Mutations in a minibinder against a Nitrosomonas head-tail joining protein

The binder covered a surface of the head-tail joining protein from an unclassified Nitrosomonas where hydrophobic side chains from strands and a short helix lay among loops and acidic residues. All structures and binding changes were computed, not measured.

Target sequence: MPFVEDLDVFINDDTPGYAHATIGASTVTGLFDNDYTGIDLVGSSDPTFLCKSSDVPLIADGSSITINGTVYKVAGAPQPDGTGLVLLQLRKSS

Starting binder, an 84-residue helical protein: SANYLLEILIRDFVSSAKKNGADPSRVDEKKRELKEIAEEGGEDIVDRFREIIREFLEEENLPELAERMEKRIRKFAEIWERRR

The starting design met the target through helices 1 and 4. Each mutant was made from, and compared with, the parent, meaning the best design up to that point. Mutations always refer to binder residues.

For the mutant carrying Ala2→Lys/Tyr4→Thr/Arg11→Glu, predicted association with the target was disfavored relative to the parent. Tyr4 had lain against target Leu50, Leu85, Val86 and Leu87 and hydrogen-bonded to the Gln79 backbone, while Arg11 had paired with target Asp33. Threonine is much smaller and glutamate reverses the charge, but the mutant could not be placed reliably, leaving these explanations tentative.

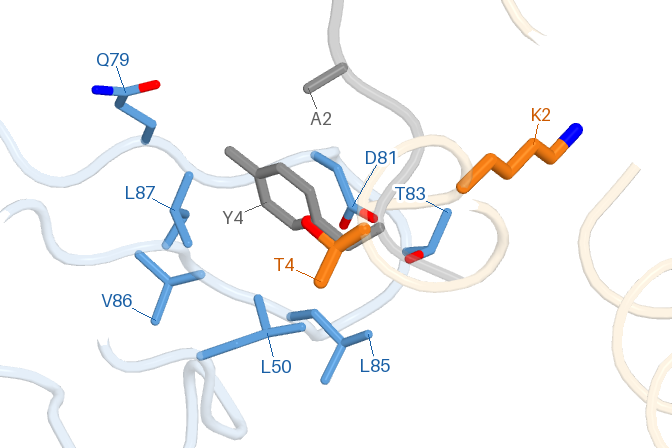
Tyr4→Thr and Ala2→Lys overlaid on the parent's pose near target Leu50, Gln79, Asp81 and Leu85, with old side chains gray, new ones orange and target residues blue. These views use one predicted model apiece and draw its polar contacts as dashes; the text goes by what most predictions agree on, which may be fewer bonds.

Asn20→Asp/Arg72→Met, when placed in the parent, shifted predicted binding very favorably. Position 20 had no lasting contact in either form. In helix 4, Arg72 had hydrogen-bonded to target Thr15, whereas Met72 rested against target Val9 and Phe10. A flexible nonpolar chain plausibly suited that patch, although the whole binder also moved. This mutant became the parent.

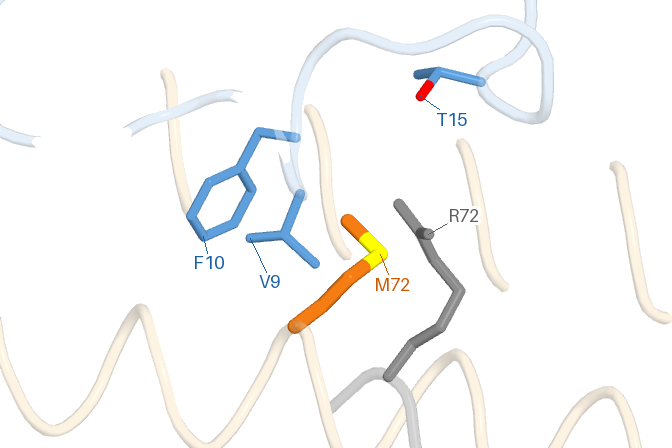
Arg72→Met with target Val9, Phe10 and Thr15.

Compared with the parent, the Ala2→Asn/Ile79→Leu mutant showed a loss of predicted affinity. Position 2 still only grazed target Asp81. Residue 79, in helix 4, exchanged target Glu5 for Phe3, while binder Arg83 lost its hydrogen bond to the target Gly82 backbone. Even an isomeric side chain may have disturbed its neighbors.

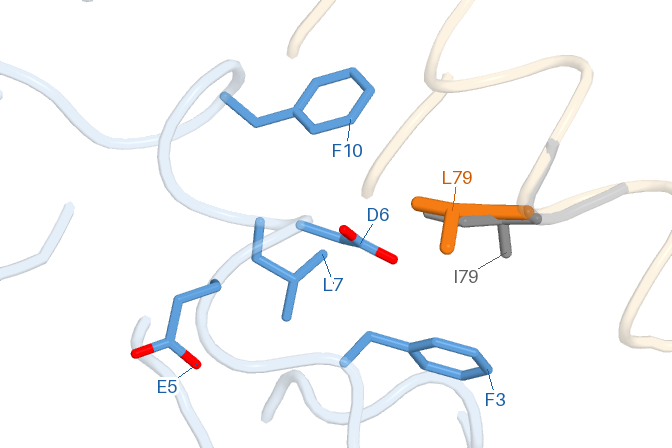
Ile79→Leu among target Phe3, Glu5, Asp6, Leu7 and Phe10.

With Arg68→Ile/Phe76→Trp, modelled association was less favorable than for the parent. Tryptophan engaged target Phe10 more fully than phenylalanine had, but Ile68 gave up the arginine's contact with target Asp14. The added aromatic contact may not have repaid the loss beside that acidic residue.

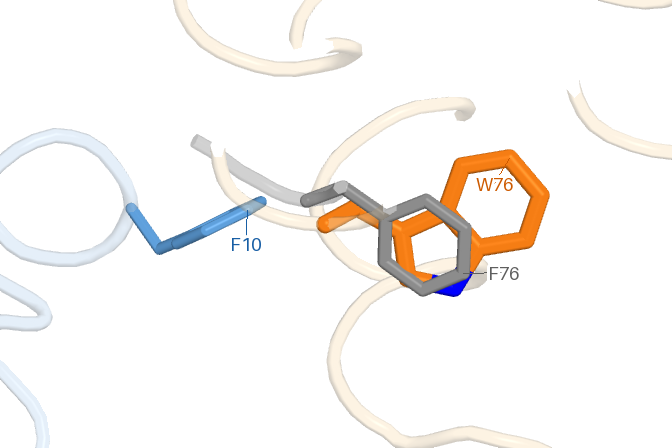
Phe76→Trp beside target Phe10.

Introducing Leu5→Met/Ile79→Ser/Arg82→Val shifted predicted binding very unfavorably. Leu5, in helix 1, had touched target Phe10, Thr83 and Leu85; methionine retained only Phe10. Ser79 left target Glu5, and Val82 could not maintain the arginine's salt bridge to it. Thinner packing on both helices probably contributed.

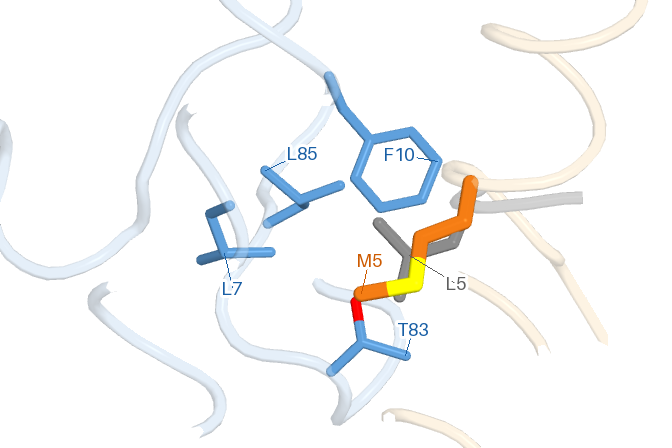
Leu5→Met with target Leu7, Phe10, Thr83 and Leu85.

Relative to the parent, Asp12→Ser/Arg54→Met/Arg83→Leu gave a gain in computed affinity. Asp12 had simply leaned on target Pro16, whereas the small, neutral serine hydrogen-bonded to its backbone. Leu83 traded target Gly82 and Thr83 for the nonpolar Phe3, and position 54 stayed off the interface. The pose shifted, bringing binder Ile8 against target Ile11 and Leu85 and letting binder Arg11 bond to the target Leu31 backbone. No single mutation could be credited, and all three were carried forward.

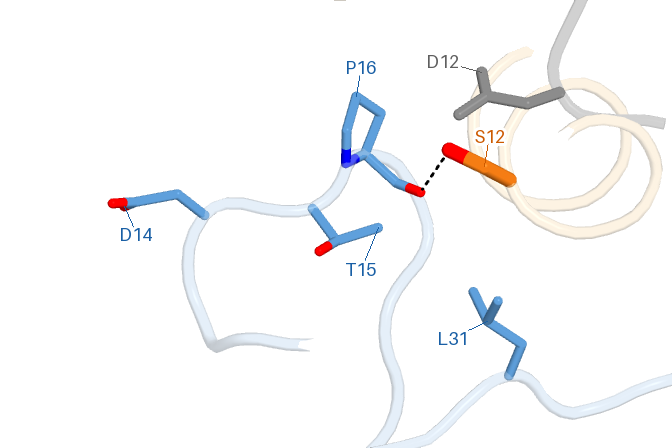
Asp12→Ser near target Asp14, Thr15, Pro16 and Leu31.

For Glu7→Ala/Asp23→Ser/Glu67→Lys, predicted association was strongly disfavored. Glu7 had only brushed target Leu50, and the other two positions had no stable contacts before or after. Binder Tyr4 nevertheless lost its bond to target Gln79 and its contact with Val86. Direct contacts at the mutated sites did not explain so large a loss.

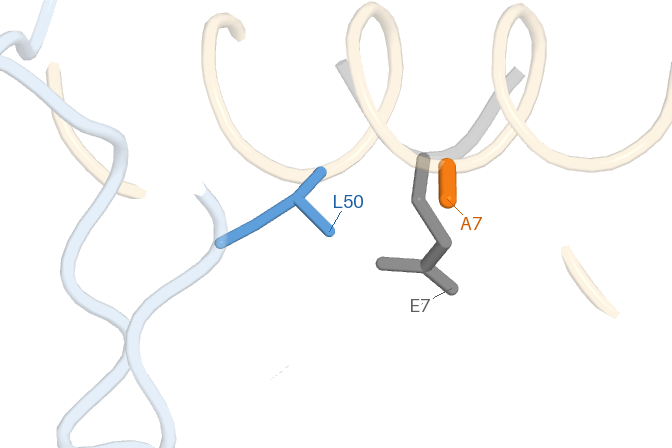
Glu7→Ala beside target Leu50.

Leu5→Tyr/Arg68→Leu/Phe76→Val moved modelled binding sharply in the unfavorable direction. Tyr5 reached target Leu7 and Phe10 instead of Leu85, and Val76 still touched target Phe10. Leu68 could not reproduce the arginine's hydrogen bond to the target Asp14 backbone, again suggesting that a nonpolar residue was ill suited there.

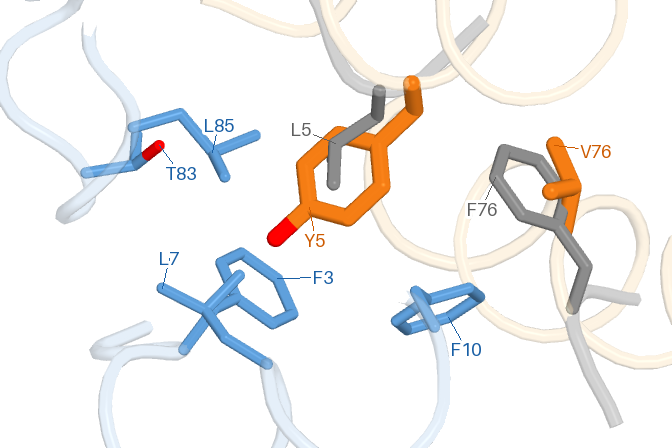
Leu5→Tyr and Phe76→Val with target Phe3, Leu7, Phe10, Thr83 and Leu85.

Against the parent, Arg11→Gln/Ser12→Thr/Phe76→Tyr showed a large loss of predicted affinity. Glutamine stayed against target Leu31 and Leu50 but lacked the arginine's hydrogen bonds to Leu31 and Thr48. Thr12 touched target Pro16 without bonding to it, and Tyr76 remained on target Phe10. The pose changed and binder Tyr4 lost its bond to target Gln79, suggesting that helix 1 had been unseated.

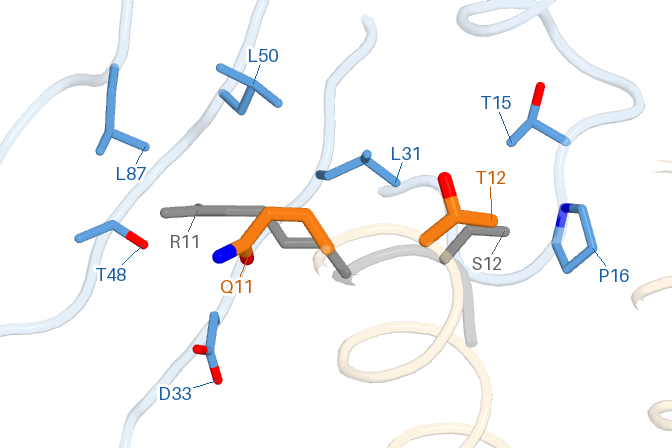
Arg11→Gln and Ser12→Thr with target Pro16, Leu31, Asp33, Thr48 and Leu50.

For the mutant carrying Lys75→Arg/Ile79→Val/Arg82→Lys, predicted association was favored over the parent. Arg75 kept the contact with target Val9, Val79 kept target Phe10 while releasing Asp6, and Lys82 gave up the salt bridge to Asp6. Binder Leu5 gained target Val4, and binder Leu83 moved from target Phe3 to Pro2. The smaller valine may have let the target's N-terminal segment settle closer. This mutant became the parent.

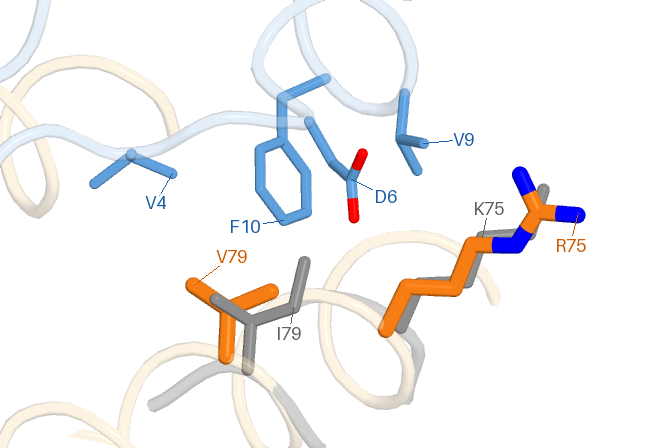
Ile79→Val and Lys75→Arg with target Val4, Asp6, Val9 and Phe10.

Ser16→Leu/Glu58→Lys/Arg75→Ala, placed in the parent, shifted computed binding very unfavorably. Ser16 had rested on target Pro16, but leucine only skimmed Asp14. Ala75 touched target Val9 and Phe10, and position 58 remained out of contact. The binder moved and its Ile8 lost target Ile11 and Leu85, perhaps because leucine was too bulky beside the proline loop.

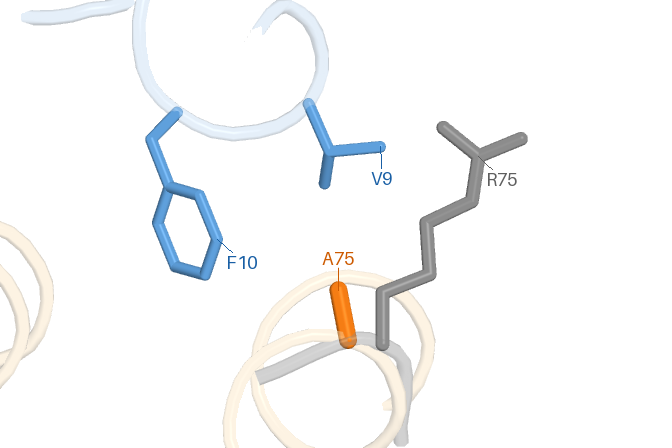
Arg75→Ala with target Val9 and Phe10, the parent overlaid on the mutant's pose.

In comparison to the parent, Ser15→Val/Lys82→Arg showed lower predicted affinity. Valine lay against target Gly17 as serine had, and Arg82 restored the salt bridge to target Asp6, while binder Leu5 lost target Val4. Regaining the ion pair was therefore not enough to improve this mutant.

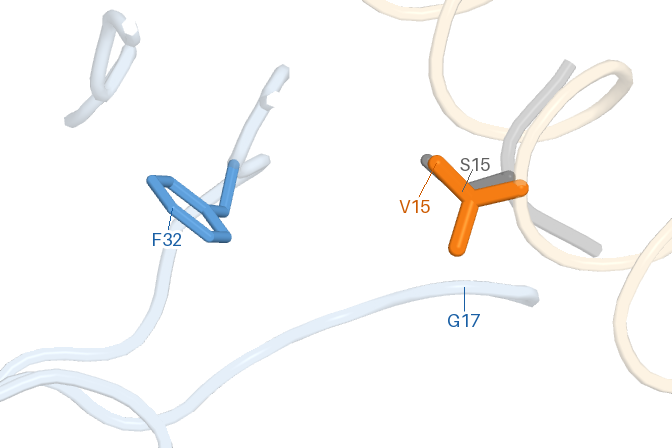
Ser15→Val near target Gly17 and Phe32.

With Lys31→Met/Glu43→Leu/Val79→Ile, modelled association was strongly disfavored. Lys31, in helix 2, had formed salt bridges with target Asp33 and Asp35; neutral methionine touched Thr37 instead. Position 43 stayed clear of the target. Ile79 regained target Asp6, and binder Leu5 again lost target Val4. Both the missing charge and the extra bulk at 79 may have mattered.

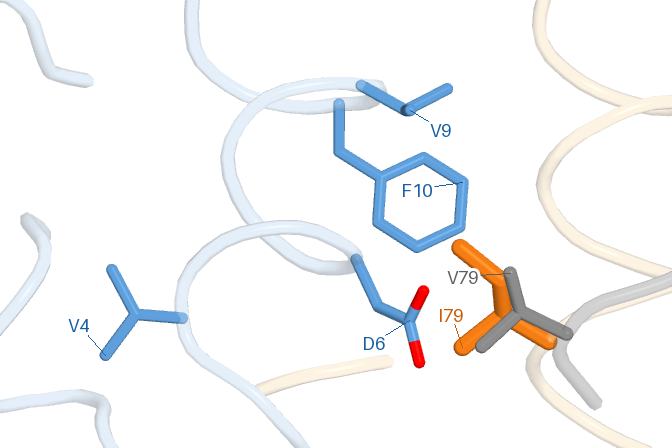
Val79→Ile with target Val4, Asp6, Val9 and Phe10.

Introducing Ser1→Trp/Ile8→Tyr/Arg11→Asn shifted predicted binding very unfavorably. Ser1 had been peripheral, but Ile8 had nestled among target Phe10, Ile11, Leu31 and Leu85, where tyrosine may have been too large. Asparagine also lacks the reach of arginine. No trustworthy pose emerged, so the new contacts remained unknown.

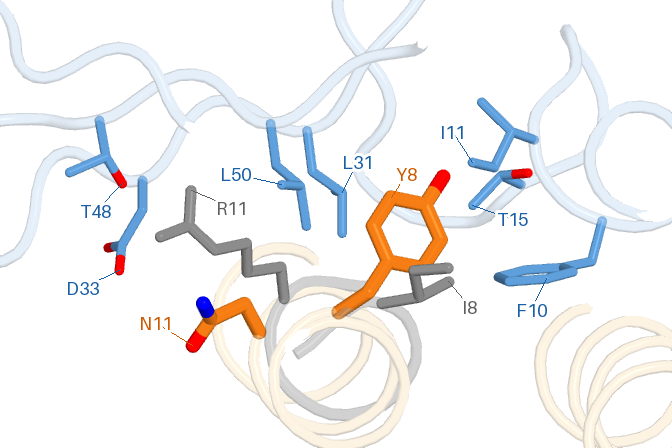
Ile8→Tyr and Arg11→Asn with target Phe10, Ile11, Leu31, Asp33, Thr48 and Leu50.

Relative to the parent, Ser12→Asp/Ser16→Asn/Glu36→Arg gave a large drop in computed affinity. Asp12 touched target Pro16 without the serine's hydrogen bond, and Asn16 left Pro16 to bond with the target Asp14 backbone. Position 36 stayed out of contact. The pose shifted and binder Ile8 again lost target Ile11 and Leu85, consistent with small side chains fitting this loop best.

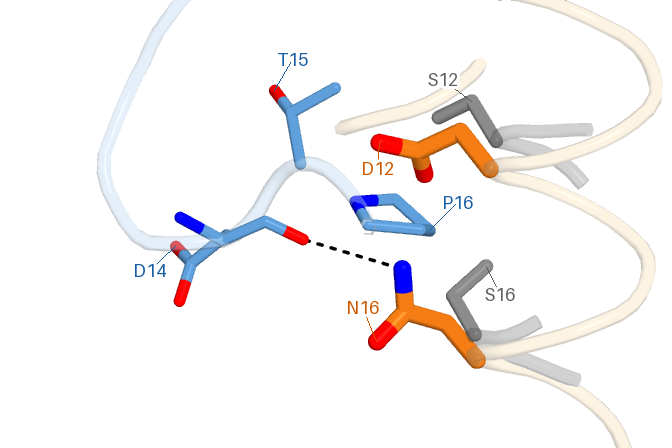
Ser12→Asp and Ser16→Asn with target Asp14, Thr15 and Pro16, the parent overlaid on the mutant's pose.

For Arg11→Asp/Lys31→Tyr/Met72→Tyr, predicted association was far less favorable than for the parent. Residues 11 and 31 both lost their target contacts, and Tyr72 only grazed target Val9, where methionine had touched Thr15. The binder moved, its Tyr4 losing target Gln79 and Leu85. Removing positive charges and adding a negative one probably clashed with the acidic surface around target Asp33.

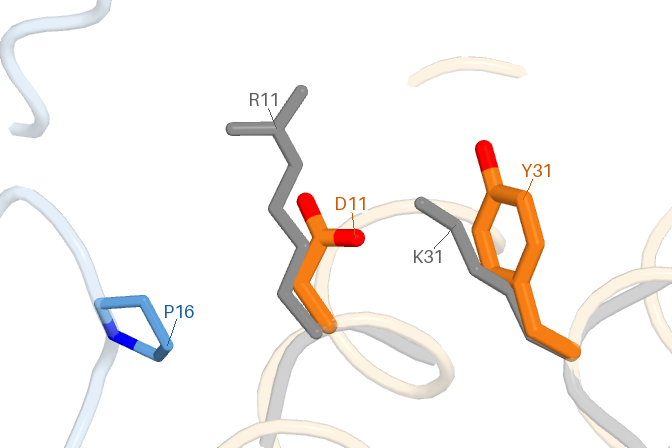
Arg11→Asp and Lys31→Tyr with target Pro16, the parent overlaid on the mutant's pose.

Arg11→Met/Ser15→Gly/Met69→Ile moved predicted binding steeply in the unfavorable direction. Met11 spread across target Leu31, Phe32, Asp33, Thr48 and Leu50 but made none of the arginine's hydrogen bonds, so packing alone seemed insufficient there. Gly15, a poor helix former, nearly lost target Gly17, while Ile69 kept target Pro16.

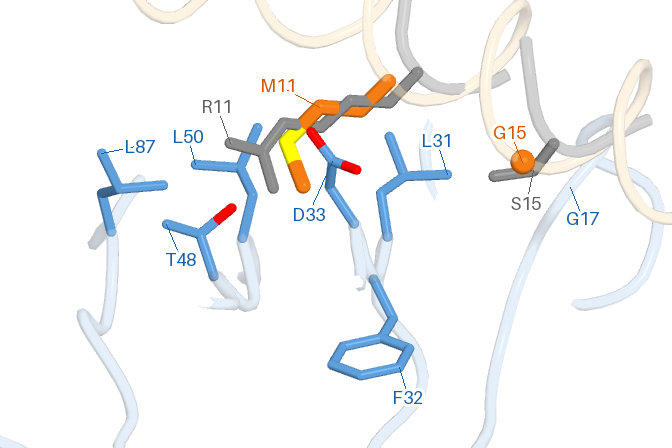
Arg11→Met and Ser15→Gly with target Gly17, Leu31, Phe32, Asp33, Thr48 and Leu50.

The best design carried Asp12→Ser/Asn20→Asp/Arg54→Met/Arg72→Met/Lys75→Arg/Ile79→Val/Arg82→Lys/Arg83→Leu. Its interface was modelled with confidence, and its predicted binding was far better than that of the starting design.

Final binder: SANYLLEILIRSFVSSAKKDGADPSRVDEKKRELKEIAEEGGEDIVDRFREIIMEFLEEENLPELAERMEKMIRRFAEVWEKLR

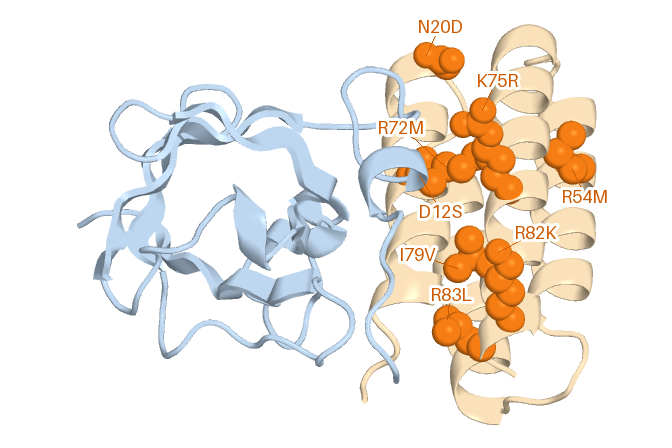
The final complex, with the target pale blue, the binder pale orange and side chains differing from the start as orange spheres.

Because mutations were always combined, preferences at single positions remained inferences. In helix 1, the predictions favored Tyr4 against target Leu50, Leu85, Val86 and Leu87 and bonded to Gln79, with aliphatic Leu5 near target Val4 and Ile8 beside target Phe10, Ile11 and Leu31. They favored arginine at 11, long enough to lie along target Leu50 and hydrogen-bond to Leu31 and Thr48, and small serines at 12, 15 and 16 against the target Pro16–Gly17 loop.

Elsewhere, the predictions favored Lys31 facing target Asp33 and Asp35, Arg68 at target Asp14, and nonpolar Met72, Phe76, Val79 and Leu83 along the target's N-terminal region, with the compact valine and the phenylalanine meeting Phe10. They argued against replacing Arg11, Lys31 or Arg68 with neutral or acidic residues, adding bulk at 8, 12 or 16, or pursuing a salt bridge to target Asp6 at the expense of nearby hydrophobic packing.